Substitutions in a nanobody directed at the sulfurtransferase TusA

The target, TusA: MSDGFVPKSFHYDLKGLKCPLPALKTGKRLAELAPGSLLTVETTDPLAVIDIPHLCQQDGHRLIESEKTESGHRFVIARS

The starting nanobody: QLQLQESGPGLVKPSETLSLTCTVSGGSSSSYVIVDGWIRQPPGKGLEWIGHIIQGVFTDYNPSLENRVTISVDTSKNQFSLKLSSVTAADTAVYYCARARISKRTGESSAVRGQGTLVTVSS

Folding the sequences together gives this model.
Amino acid sequence: MSDGFVPKSFHYDLKGLKCPLPALKTGKRLAELAPGSLLTVETTDPLAVIDIPHLCQQDGHRLIESEKTESGHRFVIARS
Amino acid sequence: QLQLQESGPGLVKPSETLSLTCTVSGGSSSSYVIVDGWIRQPPGKGLEWIGHIIQGVFTDYNPSLENRVTISVDTSKNQFSLKLSSVTAADTAVYYCARARISKRTGESSAVRGQGTLVTVSS
């Protein structure tokens, strides 16, 4: 497949961590990735559904999906 | 079984718009992020990414083509399309549609590509 068609994709397990750590770690991880990369973040902290979308809006990343899971939420983010 | 099929005219006149449709049949699952898009291979050259649309919503285009490219989706027909405006002989290529699936659980990806269709830009 040609370069650029499939975004590079990464997974980040932040289950068990509590505010403010999921958002801080997500922001730091995204900054380390190349623009256009996807990061899937797993969380259990009930505040993550507020904090992660807010982080994406602040830093200009695209929140592709936010989905409830059995133990919390999963977010798919495209790094700007 | 996931299958992709390109359709559209194989001959396009210079300055006109190249228009192709990809019909997707078979597999579907909410456990993946879906990336649909187009690539091409000009004669004697490597593959060139044209652009893609993520989850049917978020478009990204190759910067060298972005002023001339539109990718759109018709979910009711399981189709996505390419329009490339103002074509020249340099746009003669085999065009492929493709779908990548990226696991929401692991981030692992795979891709399926159509068989390709030759589009010739000629007077």

The site comprised the target's N-terminal segment and the adjoining strands. The binder's framework and CDR loops gathered around target Met1 to Pro7, CDR2 lay against target Arg62, Ile64 and Glu65, and CDR3 reached target Ser9, His11 and Glu67. Numbering is sequential along each chain and follows no antibody scheme. All structures and all effects on binding were computed, not measured. Each design was made from, and compared with, the best so far, called the incumbent.

The first design put isoleucine in place of Val33, which touched target Val76, and tyrosine in place of Phe58, which lay against target Arg62 and Ile64. In sum, the pair was a predicted improvement and was carried forward. Ile33 additionally reached target Leu38 and Tyr58 reached target Ala78, although binder Asp60 lost its salt bridge to target Arg62. Fuller coverage of this nonpolar patch probably outweighed the loss, but neither substitution could be credited alone.

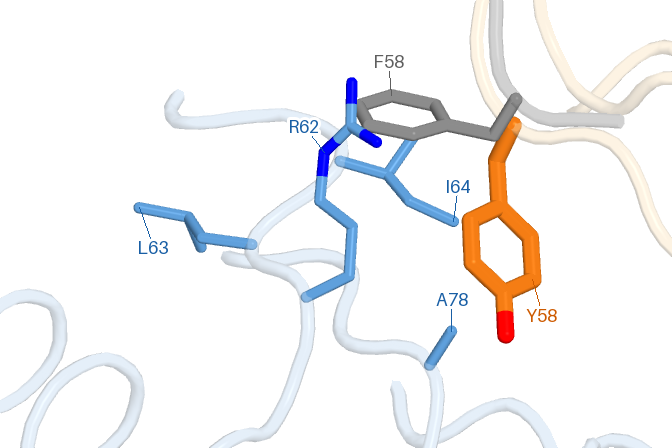
Tyrosine (orange) in place of Phe58 (gray), with target Arg62, Leu63, Ile64 and Ala78 (blue). Dashes in these pictures mark polar contacts in a single prediction; only those that persist from model to model count as bonds in the text.

Next came leucine in place of Tyr58, which touched target Arg62, Ile64 and Ala78, and serine in place of Lys104, which formed salt bridges with target Glu65 and Glu67. The pair appeared detrimental to modelled binding. Leu58 fell short of Ala78, and the small, neutral serine lost both salt bridges. Either loss could have been responsible.

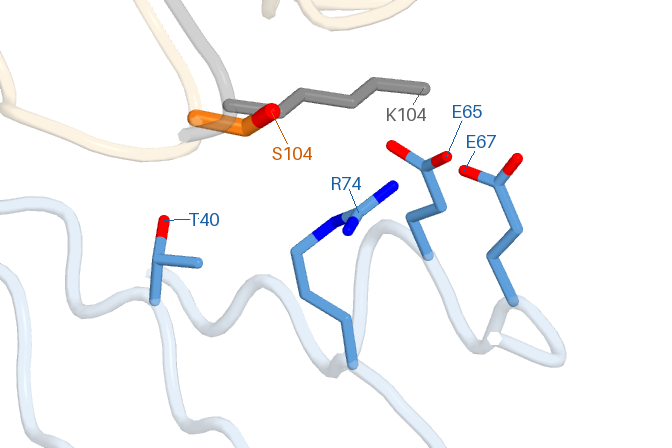
Serine in place of Lys104, with target Thr40, Glu65, Glu67 and Arg74.

The third design had leucine in place of Gly107, which made no lasting target contact, and threonine in place of Ser109, which grazed target Val6. Against the incumbent it was computed to be better, and both substitutions were kept. Leu107 settled against target Ser9, Phe10 and His11, whereas Thr109 remained marginal. The added packing suggested leucine as the contributor, though this comparison did not isolate it.

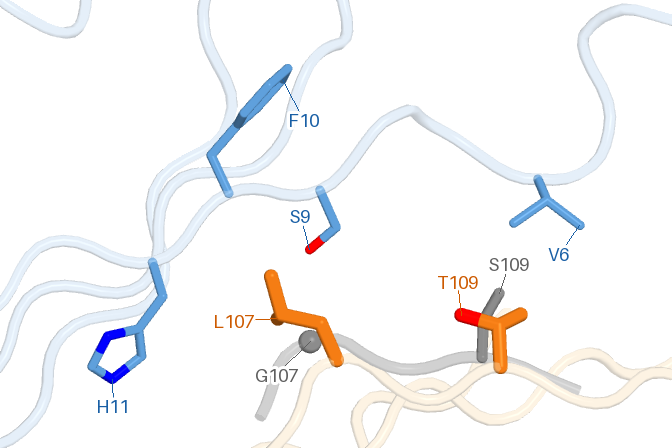
Leucine in place of Gly107 and threonine in place of Ser109, with target Val6, Ser9, Phe10 and His11.

Leucine in place of Arg99 was then paired with valine in place of Ala111. The old residues only brushed target Phe5 and Met1, respectively. Relative to the incumbent, the predicted association was essentially unaltered, and the pair was not adopted. Val111 met target Phe5, but binder Ala98 lost target Met1, so gains and losses may have cancelled.

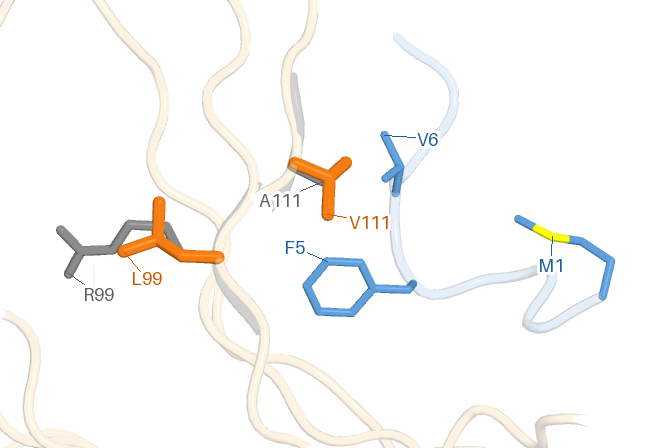
Valine in place of Ala111 and leucine in place of Arg99, with target Met1, Phe5 and Val6.

The fifth design put tyrosine in place of Ile54, which rested on target Leu38 and Ile64, and valine in place of Ala98, which touched target Met1 and Phe5. With these in place, the nanobody was expected to bind far worse. The complex could not be modelled with confidence, leaving no contacts to interpret. Both substitutions enlarged side chains already against the target, so crowding was a possible cause.

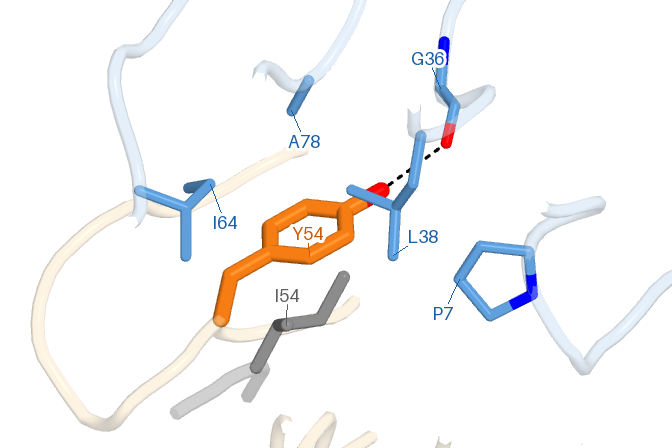
Tyrosine in place of Ile54, with target Pro7, Leu38, Ile64 and Ala78.

Another design used phenylalanine in place of both Ile54, beside target Leu38 and Ile64, and Leu107, beside target Ser9, Phe10 and His11. The predicted result was a large setback. Phe54 kept its partners, but binder Ile33 lost target Leu38, and Phe107 touched target His11 and Thr40 while leaving Ser9 and Phe10. The rigid rings may have disturbed a fit better suited to branched aliphatic side chains.

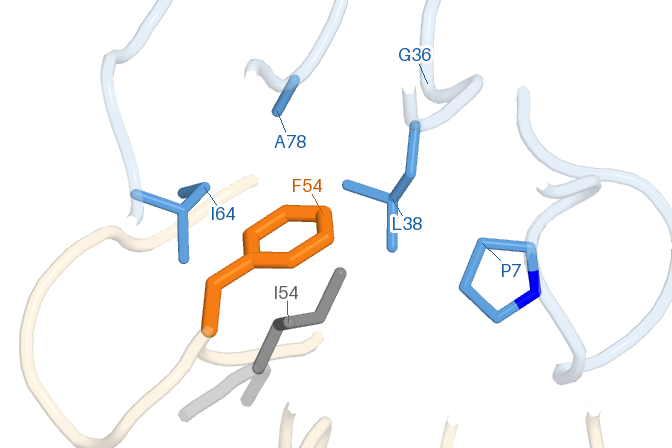
Phenylalanine in place of Ile54, with target Pro7, Leu38, Ile64 and Ala78.

The seventh design had only asparagine in place of Tyr32, a CDR1 residue without persistent target contact. The substitution appeared beneficial to predicted binding, and this design became the incumbent. Asn32 made no persistent contact either, so the interface did not explain the gain. An effect on loop conformation was conceivable.

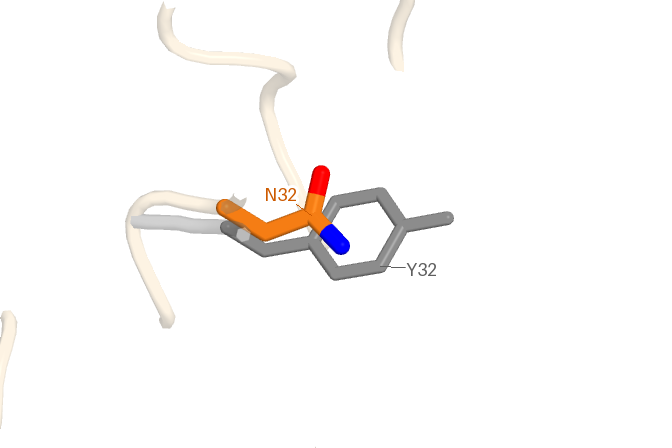
Asparagine in place of Tyr32, with no target residue near enough to be drawn.

Tryptophan in place of Arg105, which skimmed target His11 and Arg74, was combined with methionine in place of Leu107, which covered target Ser9 to His11. The computed comparison with the incumbent came out worse. Trp105 lay against Arg74 and Met107 kept leucine's partners, so the contacts offered no clear cause. Ordering a flexible methionine may have carried a cost.

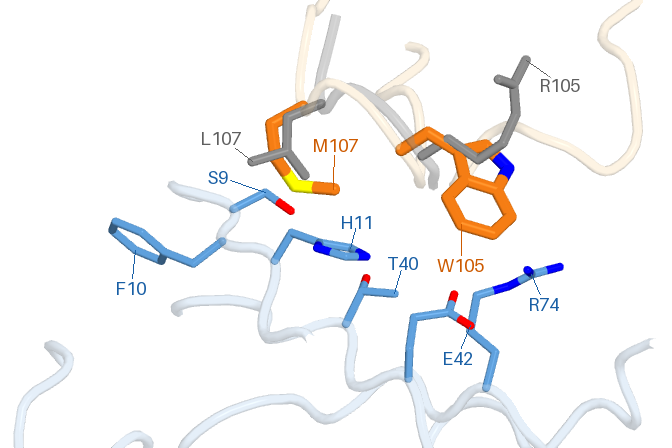
Methionine in place of Leu107 and tryptophan in place of Arg105, with target Ser9, Phe10, His11 and Arg74.

The ninth design put histidine in place of both Asp36, which grazed target Phe5, and Leu107, on target Ser9 to His11. Relative to the incumbent, this weakened the modelled association. His36 stayed peripheral, while His107 retained the packing and added hydrogen bonds to target Ser9 and the backbone of target His11. A polar group must shed water to enter an interface, and these bonds perhaps failed to repay that cost.

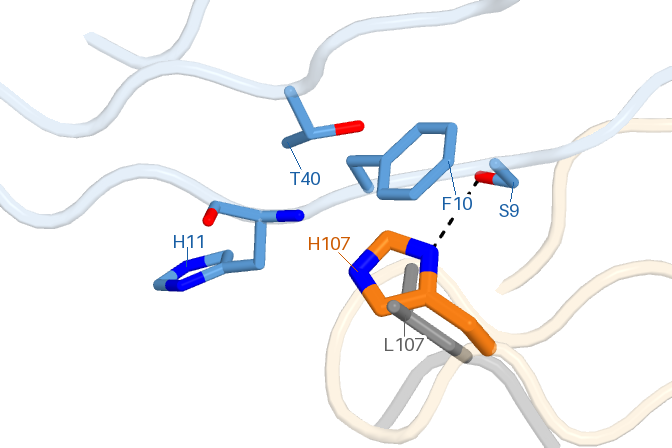
Histidine in place of Leu107, with target Ser9, Phe10, His11 and Thr40.

Histidine in place of Leu107, on that same strand, was next paired with phenylalanine in place of Tyr58, which touched target Arg62, Ile64 and Ala78. So altered, the nanobody was predicted to bind worse. Phe58 preserved tyrosine's contacts, and His107 formed hydrogen bonds with target Ser9 and His11. Suspicion fell on the recurring histidine, although the missing tyrosine hydroxyl might also have mattered.

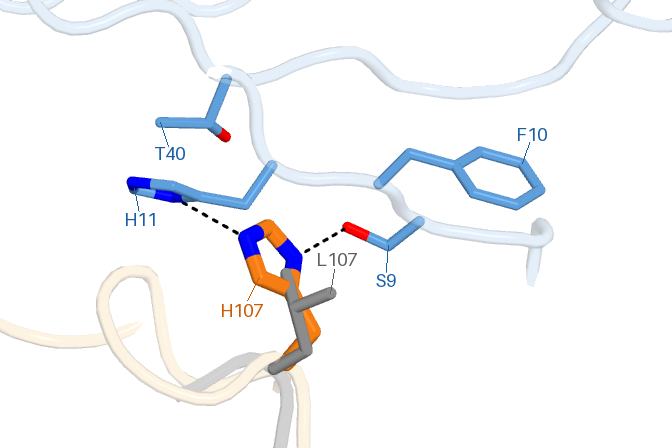
Histidine in place of Leu107, beside target Ser9, Phe10, His11 and Thr40.

The eleventh design restored glycine in place of Leu107, the side chain covering target Ser9, Phe10 and His11. This amounted to a predicted setback. Glycine held none of those contacts. Because nothing else was substituted, the comparison isolated the value of leucine, which probably buried the strand's surface and may also have restrained the loop.

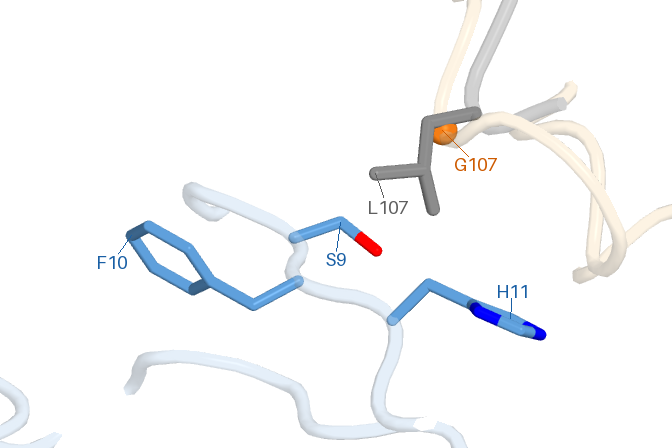
Glycine in place of Leu107, with target Ser9, Phe10 and His11.

Tyrosine was then put in place of Ile33, which touched target Leu38 and Val76, and histidine in place of Gln55, which lay on target Ile64 and hydrogen-bonded to target Glu65. The pair appeared severely detrimental to computed binding, and no reliable arrangement of the complex emerged. Tyrosine may have been too bulky, or histidine unable to reproduce glutamine's hydrogen bond.

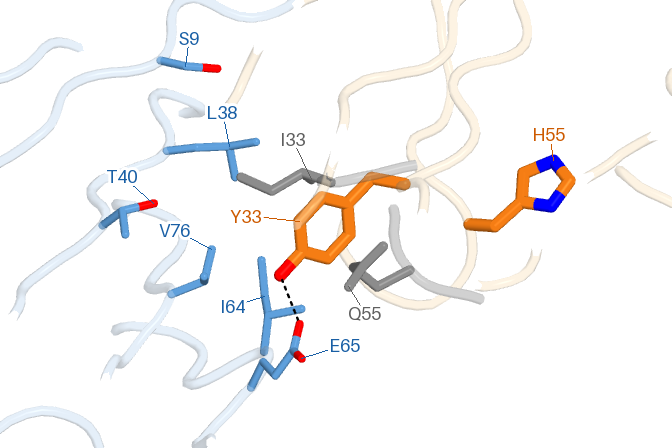
Tyrosine in place of Ile33 and histidine in place of Gln55, with target Leu38, Ile64, Glu65 and Val76.

The thirteenth design had asparagine in place of Tyr58, which covered target Arg62, Ile64 and Ala78, and phenylalanine in place of Leu107, on target Ser9 to His11. Set against the incumbent, it was predicted to be far worse. Its placement on the target was too uncertain to assign contacts. Losing a broad ring at one position and forcing one into the other were both plausible causes.

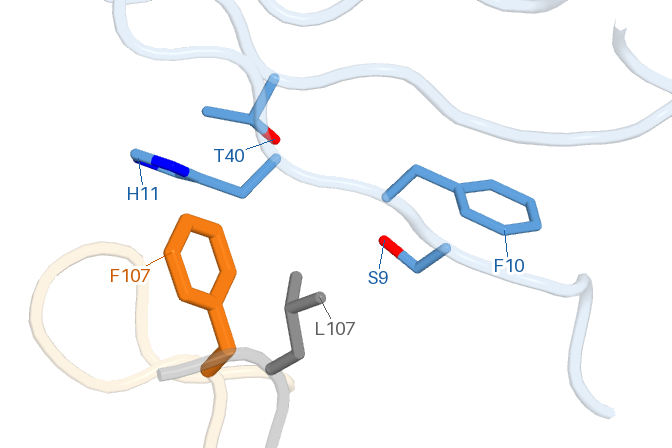
Phenylalanine in place of Leu107, laid onto the earlier design's pose, with target Ser9, Phe10, His11 and Thr40.

Glutamine in place of Arg105, which lightly touched target His11 and Arg74, accompanied histidine in place of Leu107, on target Ser9 to His11. Relative to the incumbent, the pair weakened the predicted association. Gln105 only brushed His11, and His107 again hydrogen-bonded to Ser9. Histidine had now fared poorly with three different companions, suggesting that this position preferred a nonpolar side chain.

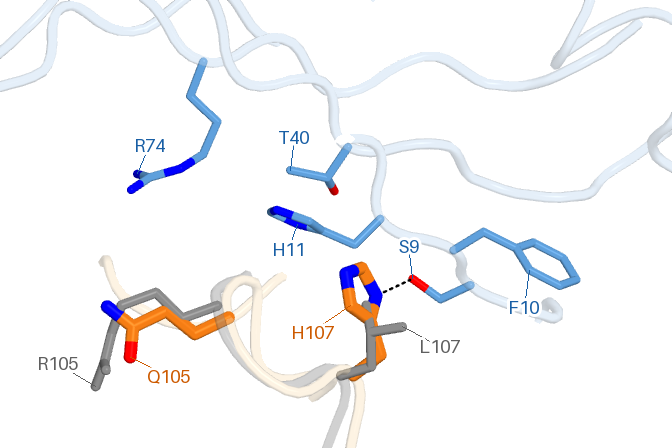
Histidine in place of Leu107 and glutamine in place of Arg105, with target Ser9, Phe10, His11 and Arg74.

The fifteenth design put isoleucine in place of Lys104, which paired with target Glu65 and Glu67 and lay against target Arg74. With this single substitution, the nanobody was expected to bind far worse. Ile104 still touched Arg74 but could form neither salt bridge. Lysine's value therefore probably lay in its charge and reach, consistent with the earlier serine design.

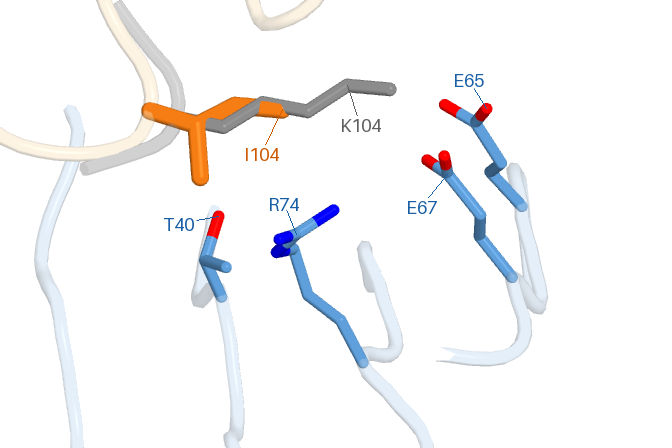
Isoleucine in place of Lys104, with target Thr40, Glu65, Glu67 and Arg74.

Glycine in place of Asp36 was combined with valine in place of Ala111. The old residues made only glancing contact with target Phe5 and Met1, respectively. The computed outcome was a large setback. Val111 again met target Phe5, but binder Ile54, Gln55 and Ala98 lost their respective contacts with target Ile64, Glu65 and Met1. Since Val111 had been tolerated in another pairing, glycine was the likelier cause, perhaps by loosening the support beneath the loops.

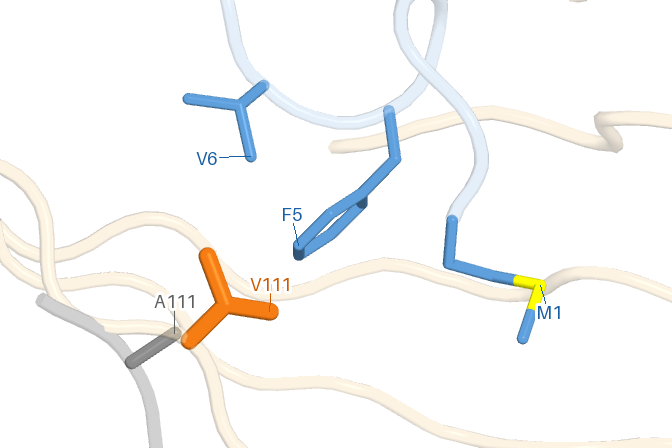
Valine in place of Ala111, with target Met1, Phe5 and Val6.

The best design overall was thus the seventh, carrying Asn32, Ile33, Tyr58, Leu107 and Thr109. It was predicted to bind far better than the starting nanobody, and its interface was modelled with confidence.

Its sequence: QLQLQESGPGLVKPSETLSLTCTVSGGSSSSNIIVDGWIRQPPGKGLEWIGHIIQGVYTDYNPSLENRVTISVDTSKNQFSLKLSSVTAADTAVYYCARARISKRTLETSAVRGQGTLVTVSS

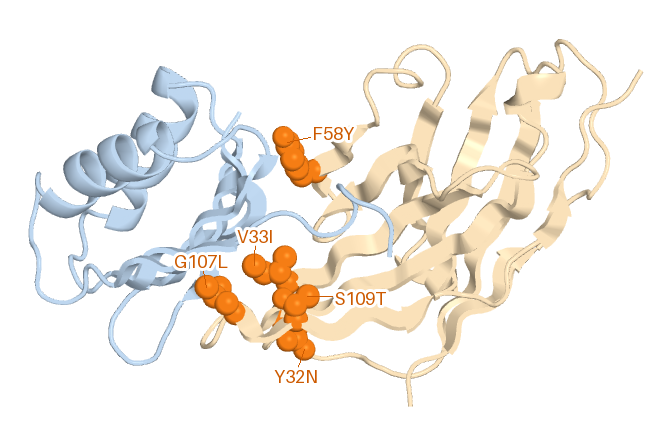
The whole final complex, with the target pale blue, the binder pale orange and the side chains that differ from the start as orange spheres.

Taken together, the predictions favored a long, positively charged side chain at binder position 104, facing target Glu65 and Glu67, and leucine at 107, covering target Ser9 to His11. Single substitutions supported both choices, as well as the unexplained preference for asparagine over tyrosine at 32. Paired substitutions pointed to isoleucine at 33 and 54 and tyrosine at 58 for the target's nonpolar patch of Leu38, Ile64, Val76 and Ala78. In the best model, binder Gln55 also hydrogen-bonded to target Glu65, while binder Trp49, His52, Ala98 and Ala100 surrounded target Phe5.

The predictions disfavored uncharged replacements at binder position 104 and glycine at 107. With less certainty about individual blame, they also disfavored aromatic rings at 33, 54 or 107, smaller nonaromatic residues at 58, and glycine at 36. On this surface they favored closely fitted nonpolar side chains and preserved salt bridges over added bulk or extra hydrogen bonds.